# Designing a nanobody against holo-[acyl-carrier-protein] synthase

The target is holo-[acyl-carrier-protein] synthase from Bacillota.

Target sequence: MYKIGVDMTTVSRIEKSSEKPNFLAHVFTQRELDAFYHRDKPKFASLAANFAAKEAFSKALGTGIRAFGFNDVEILRDELGAPYFNFYGKAAEIVSLGGYSAQVSLSHEGDTAIAMVLLEKTKNIINL

Starting nanobody, numbered sequentially along the chain: EVQLVESGGGLVQAGGSLRLSCVASGITSRLHGMAWYRQPPGNERDWVATILIRETIYADSVKGRFTVSRDNAKNTLYLQMNSLEPEDTATYYCWDQRRNIWGQGTLVTVSS

This is the structural model for those sequences.
Amino acid sequence: MYKIGVDMTTVSRIEKSSEKPNFLAHVFTQRELDAFYHRDKPKFASLAANFAAKEAFSKALGTGIRAFGFNDVEILRDELGAPYFNFYGKAAEIVSLGGYSAQVSLSHEGDTAIAMVLLEKTKNIINL
Amino acid sequence: EVQLVESGGGLVQAGGSLRLSCVASGITSRLHGMAWYRQPPGNERDWVATILIRETIYADSVKGRFTVSRDNAKNTLYLQMNSLEPEDTATYYCWDQRRNIWGQGTLVTVSS
Repeated sequence: MYKIGVDMTTVSRIEKSSEKPNFLAHVFTQRELDAFYHRDKPKFASLAANFAAKEAFSKALGTGIRAFGFNDVEILRDELGAPYFNFYGKAAEIVSLGGYSAQVSLSHEGDTAIAMVLLEKTKNIINL
Repeated sequence: EVQLVESGGGLVQAGGSLRLSCVASGITSRLHGMAWYRQPPGNERDWVATILIRETIYADSVKGRFTVSRDNAKNTLYLQMNSLEPEDTATYYCWDQRRNIWGQGTLVTVSS
């Protein structure tokens, strides 16, 4: 079984929100912040794409983000630059209990960041 | 290419212990976002435990009896199973969630 979620956000919205105290720490894990800072400035296009990925993930599950915190969902890049998820807390419990594998694709153009999430439920493992 | 190979399954008496291993080839950085699942005979696969970066989470049915650990130098994930009961009889699989890769499984049979 597959589920799809998509979300878009604006880079400038994320940048403006970052002016609020603790916004970045509440929304992004320390590893995301460490990965997407350059010379004391956030890479807001990357952070906006990650934010969209967290929203797209919640849409794919059908729970909305309220079922878990933004920091329970982490998006990093591998050696080839491909995005991948790490899960914590309630998000990790939901994914583990449900047997979900999550794939993500990100893009941005101008001020728009977009994320698409594909969830695969692995319950039919007998066919391995 | 990434492969997962489970081992250490076998026949054990109720109340006994067993340690399973999952050797991951082709994974080079760290063993997180990996999990143990089990499939009892004639049933669907059940979640057992997931090793995360900062913590390990367990299904309620195994908390306090099972412990996951890892040896990054050997690319190996372990499942220590203590106080085994007949209902723990299953094929045990390790899973790389990020890559959606499963091992072939190792059979654990707990006799009364």

All structures and outcomes here are computational predictions, untested by experiment.

## I57D + N100G

What happens when the binder takes I57D in CDR2 and N100G in CDR3? The pair is predicted to strongly destabilize the complex. The binder's Ile57 rests against the target's Ala92 and Glu93, while its Asn100 touches target Ser101 and hydrogen-bonds to Glu120. Aspartate could repel Glu93, and glycine has no side chain to bond with. The mutant cannot be placed reliably, so both explanations are inferences.

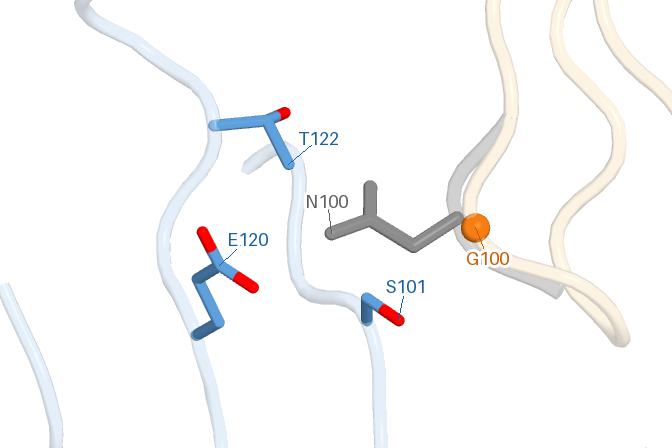
N100G, overlaid on the earlier pose, near target Ser101, Glu120 and Thr122, with the old side chain gray, the new one orange and target residues blue. Only one of the repeated predictions is pictured each time, with dashes for its possible hydrogen bonds; the text goes by what most predictions agree on, which may be fewer bonds.

## T50V + N100G

How does N100G fare alongside T50V in CDR2? Strong destabilization is predicted, with no dependable binding pose. Valine resembles the binder's Thr50 in shape but lacks the hydroxyl that bonds to target Ser96. The Glu120 bond is forfeited too, so either loss could matter.

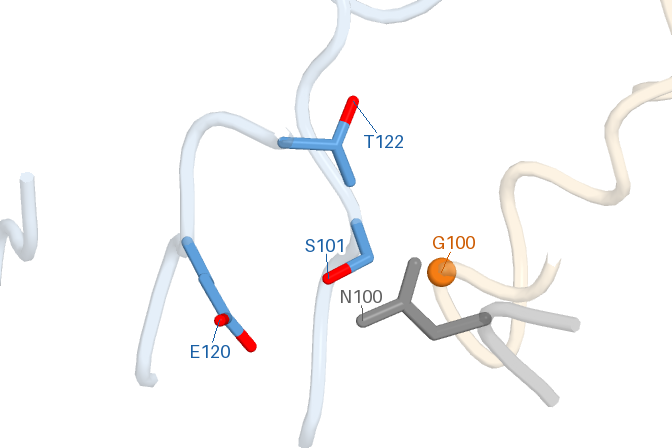
N100G beside target Ser101, Glu120 and Thr122.

## I53P + N100E

What about I53P in CDR2, paired with N100E? This mutant is predicted to destabilize the complex, and its placement is uncertain. The binder's Ile53 lies against target Arg31 and Tyr88. Proline may distort that loop, while glutamate would bring a negative charge toward target Glu120.

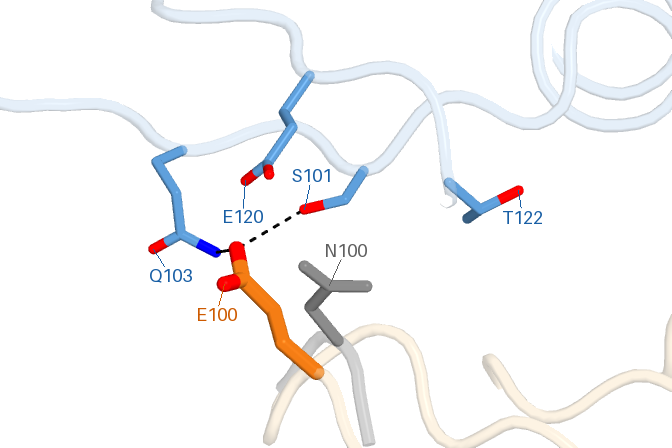
N100E with target Ser101, Gln103, Glu120 and Thr122.

## R30H + I53F

Do R30H in CDR1 and I53F shift the balance? Predicted stability is about unchanged. The binder's Arg30 sits near the like-charged target Arg31, whereas histidine makes no lasting contact. The binder's Phe53 meets target Arg31 and Tyr88 just as isoleucine does. The starting nanobody remains the best design so far.

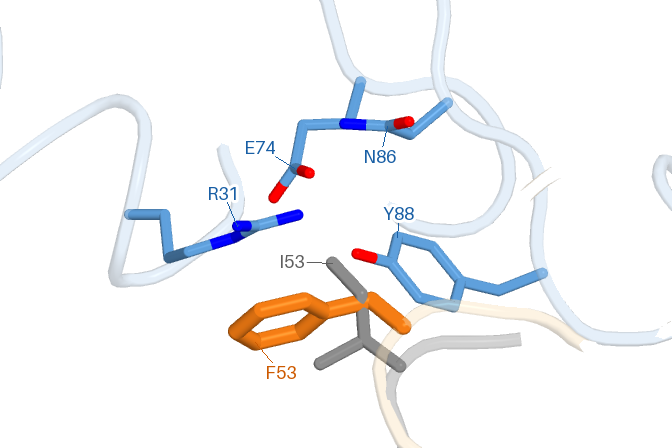
I53F among target Arg31, Glu74, Asn86 and Tyr88.

## I57L + N100K

What follows from I57L + N100K? The complex is predicted to be strongly destabilized. Lysine might seem a natural partner for target Glu120, and leucine keeps the hydrophobic character beside target Ala92, yet no clear pose emerges. Lysine's length or leucine's different branching may fit poorly.

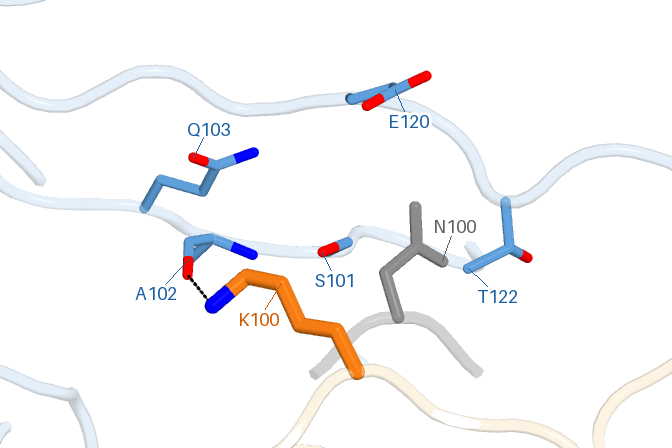
N100K near target Ser101, Ala102, Gln103, Glu120 and Thr122.

## H32L + Q97Y

How does the binder respond to H32L in CDR1 with Q97Y in CDR3? These mutations are predicted to destabilize the complex severely, leaving its arrangement unresolved. The binder's His32 hydrogen-bonds to target Asn86, which leucine's side chain cannot do. Its Gln97 nestles against target Val95, bonds to the backbone of target Tyr100 and uses its own backbone to bond to Ser101. A rigid ring may not fit this arrangement.

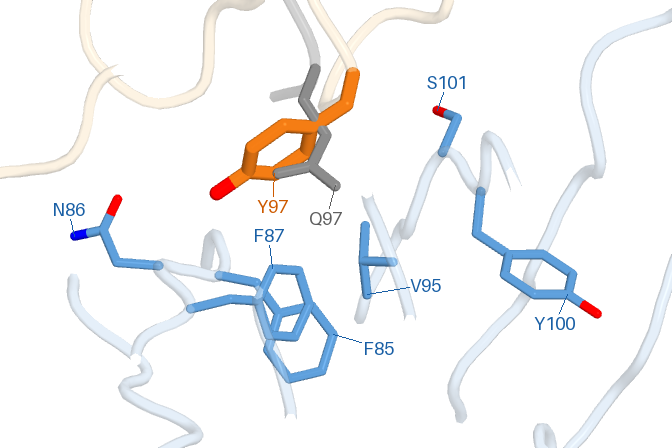
Q97Y with target Phe85, Asn86, Phe87, Val95, Tyr100 and Ser101.

## R54M + Q97W

And R54M in CDR2 with Q97W? The prediction is a large destabilization, without a trustworthy pose. The binder's Arg54 has no persistent target contact to lose. Suspicion therefore falls on replacing its well-connected Gln97 with bulky tryptophan, though the pair cannot establish that.

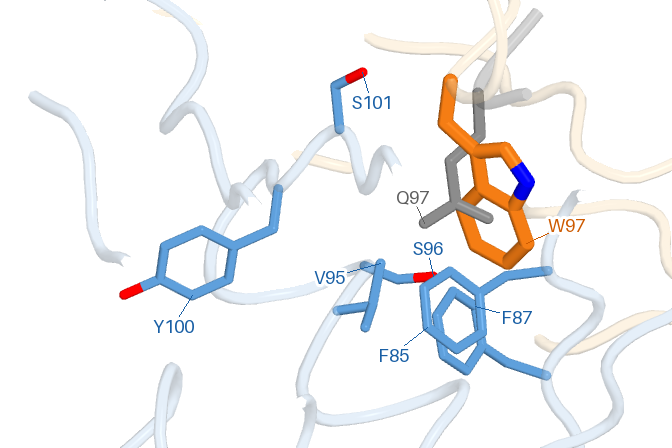
Q97W among target Phe85, Phe87, Val95, Ser96, Tyr100 and Ser101.

## H32I

What does H32I do alone? It is predicted to leave stability essentially as it was. Isoleucine only grazes target Asn86, giving up histidine's hydrogen bond. In the binder's framework, Tyr37, Gln39 and Glu44 gain contacts with target Gly99, Ile125 and Asn124 respectively, while Trp102 leaves Ile125. The Asn86 bond appears dispensable, or these shifts compensate. The mutation is not kept.

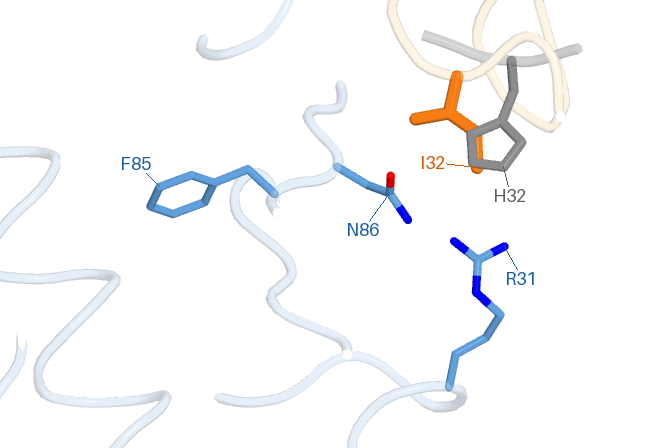
H32I beside target Arg31, Phe85 and Asn86.

## R54I + W95L

What is the effect of R54I together with W95L in CDR3? They are predicted to greatly destabilize the complex, and the binder finds no convincing position. Its Trp95 spreads across target Tyr100, Ser101 and Thr122. Leucine probably covers too little of that surface, although R54I may contribute.

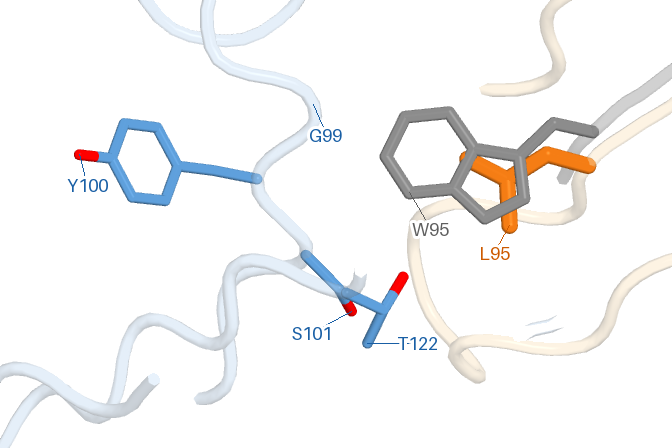
W95L with target Gly99, Tyr100, Ser101 and Thr122.

## R98K + N100G

How do R98K and N100G, both in CDR3, perform? Destabilization is predicted, with the pose in doubt. The binder's Arg98 forms a salt bridge with target Asp78, lies against Tyr84 and bonds through its backbone to Gln103. Lysine keeps the charge but lacks arginine's flat guanidinium group. With the Glu120 bond also removed, neither mutation can be singled out.

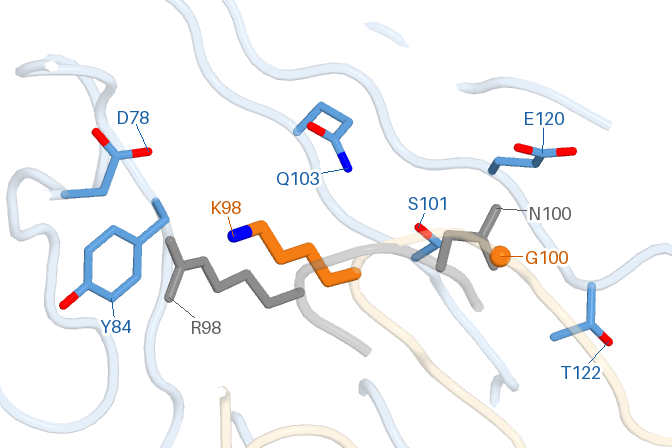
R98K + N100G near target Asp78, Tyr84, Ser101, Gln103, Glu120 and Thr122.

## N100D

What if the only mutation is N100D? It is predicted to destabilize the complex. Aspartate still touches target Ser101, and both it and the binder's Trp102 gain hydrogen bonds to target Thr122. However, the bond to Glu120 gives way to neighboring negative charges, and the binder's Gln97 loses its bond to the target's Tyr100 backbone. Since the shape hardly changes, charge and the lost hydrogen-bond donor are the likely causes.

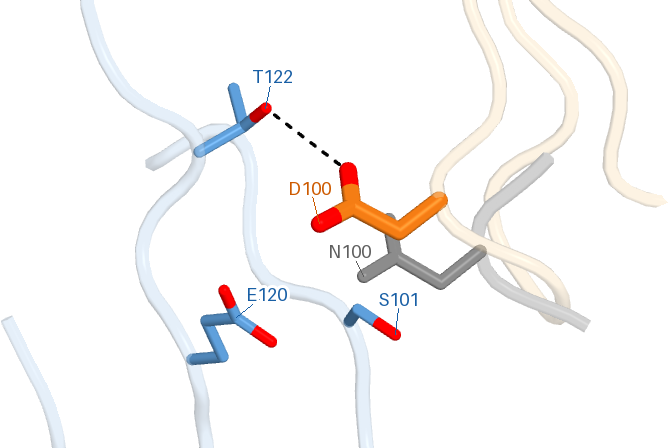
N100D beside target Ser101, Glu120 and Thr122.

## R98S

Where does R98S lead? This mutation is predicted to destabilize the complex. Serine retains the backbone bond to target Gln103 but loses the Asp78 salt bridge and the Tyr84 packing. The binder's Gln97 also releases the target's Tyr100 backbone, suggesting that arginine helps hold CDR3 in place.

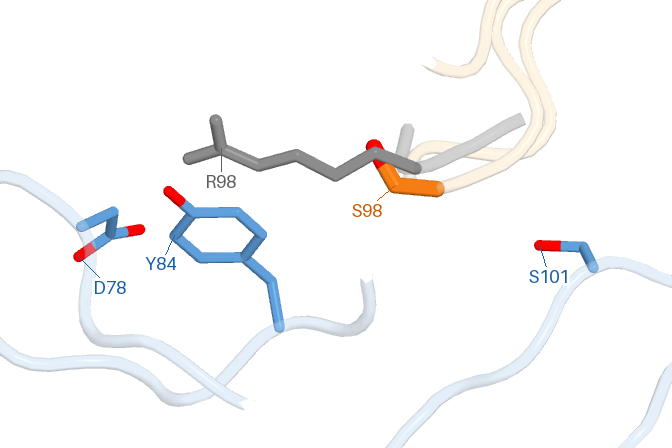
R98S with target Asp78, Tyr84 and Ser101.

## R54H

What comes of R54H? It is predicted to stabilize the complex, and this mutant becomes the best design so far. Arginine has no steady partner here, and histidine only brushes target Arg31, so contacts explain little. Removing a positive charge near Arg31 may help.

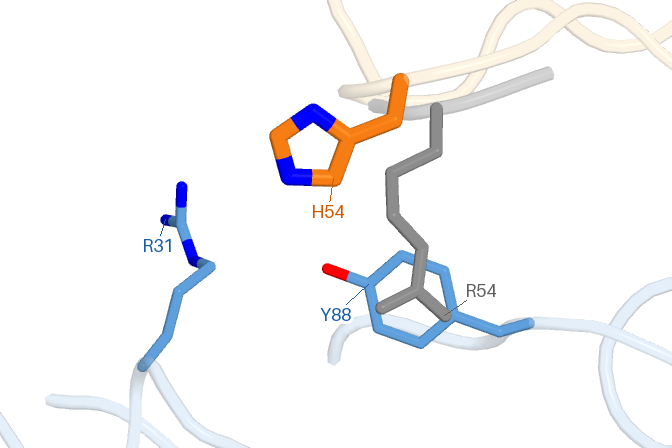
R54H near target Arg31 and Tyr88.

## Q97R

With R54H in place, what does Q97R do? Severe destabilization is predicted, and no credible pose remains. This mutation isolates the binder's position 97. Arginine is longer than glutamine and charged, so it probably cannot sit beside target Val95 while preserving the bonds to target Tyr100 and Ser101.

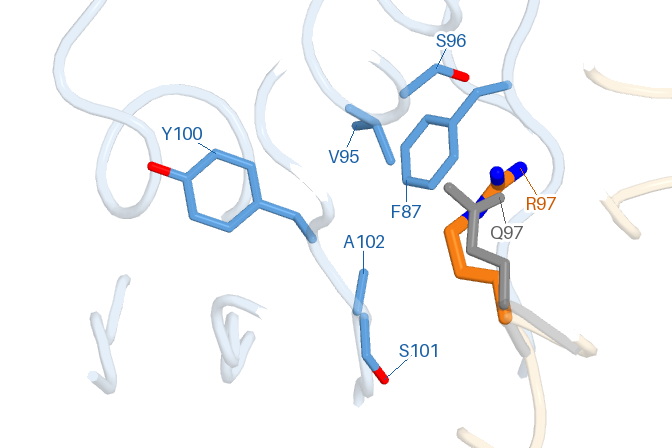
Q97R among target Phe87, Val95, Ser96, Tyr100, Ser101 and Ala102.

## Q97S + N100S

How about the small polar residues of Q97S + N100S? They are predicted to strongly destabilize the complex, leaving the binder's position unclear. Serine can hydrogen-bond, but may be too short to reach the target's Tyr100 backbone or Glu120 as the original amides do.

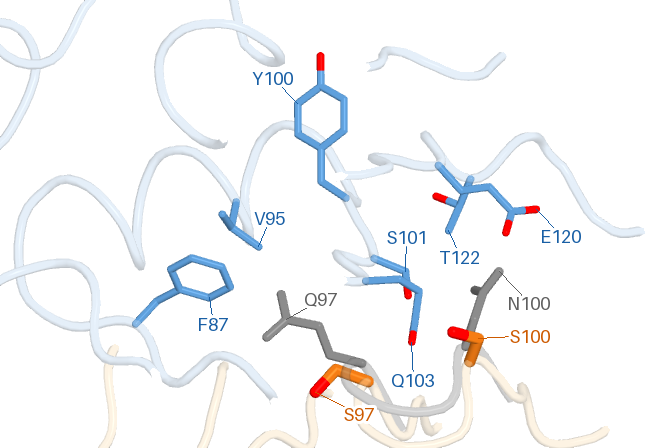
Q97S + N100S, overlaid on the earlier pose, with target Phe87, Val95, Tyr100, Ser101, Gln103, Glu120 and Thr122.

## R30K + L52Y

What happens with R30K in CDR1 and L52Y in CDR2? The pair is predicted to stabilize the complex and joins R54H in the best design so far. Neither arginine nor lysine at binder position 30 holds a contact here. The binder's Leu52 touches only target Ala92, whereas tyrosine also reaches Phe87 and hydrogen-bonds to Ser96. The binder's Glu44 and Ile53 backbone gain bonds to target Asn124 and Asn86 respectively, and its Glu55 settles against Tyr88. Tyrosine's broader reach is a plausible cause, though it is not tested alone.

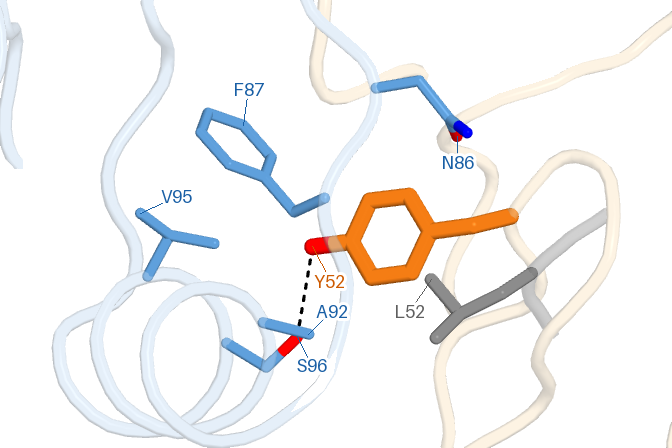
L52Y with target Asn86, Phe87, Ala92, Val95 and Ser96.

## H32K + I53E

What do the opposite charges of H32K + I53E bring? Together they are predicted to stabilize the complex, and both are kept. By now the binder's His32 rests on target Tyr84; lysine keeps that contact, adds Asp78 and forms a salt bridge with Glu79. The binder's Ile53 contacts target Asn86, while glutamate packs against and hydrogen-bonds to both Tyr84 and Asn86.

The binder's Ser29 and Lys30 also engage target Asp78 and Glu79 respectively. In exchange, its Tyr52 leaves target Ala92 and Ser96, and its Arg98 loses the Gln103 bond. The new polar contacts seem to outweigh these losses, though the credit cannot be divided between the mutations.

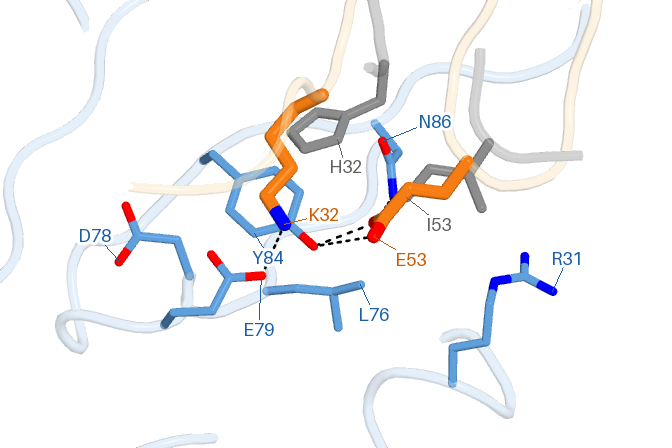
H32K + I53E among target Arg31, Leu76, Asp78, Glu79, Tyr84 and Asn86.

## The resulting design

The best design overall carries R30K + H32K + L52Y + I53E + R54H. It is predicted to form a far more stable complex than the starting nanobody, with a confidently modelled interface.

Final sequence: EVQLVESGGGLVQAGGSLRLSCVASGITSKLKGMAWYRQPPGNERDWVATIYEHETIYADSVKGRFTVSRDNAKNTLYLQMNSLEPEDTATYYCWDQRRNIWGQGTLVTVSS

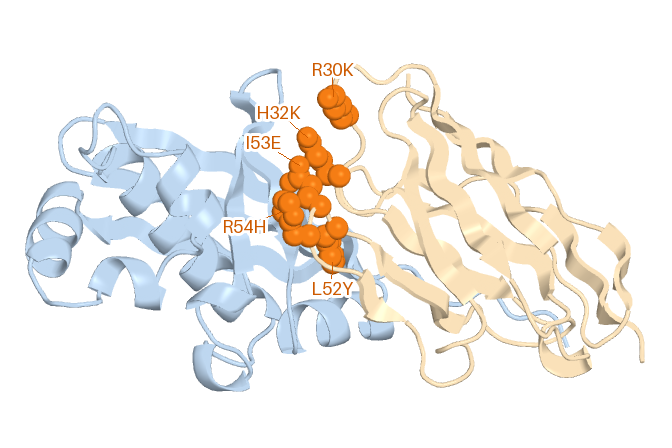
The whole final complex, with the target pale blue, the binder pale orange and the side chains that differ from the start as orange spheres.

## What this target wants from a binder

The predictions favor keeping the binder's CDR3 core: broad Trp95 over target Gly99 to Ser101, Gln97 bonding to the target's Tyr100 backbone, Arg98 pairing with Asp78, and neutral Asn100 bonding to Glu120. Every mutant that alters one of these is predicted to be less stable. Single mutations argue specifically against arginine at 97, serine at 98 and aspartate at 100.

They also favor retaining the binder's Thr50 hydroxyl at target Ser96 and its Ile57 against Ala92, although both are changed only in pairs. Framework Tyr37, Trp47 and Trp102 support the interface but are never varied.

The predicted gains come from CDR1 and CDR2. Lysine at binder position 32 suits the target's acidic Asp78 and Glu79, an aromatic ring at 52 reaches Phe87, and glutamate at 53 accepts hydrogen bonds from Tyr84 and Asn86. At 54, histidine is favored over arginine and ends up against target Arg31 and Tyr88. Overall, the predictions favor matching charges and hydrogen bonds in these loops while avoiding changes of size or charge at the CDR3 contacts.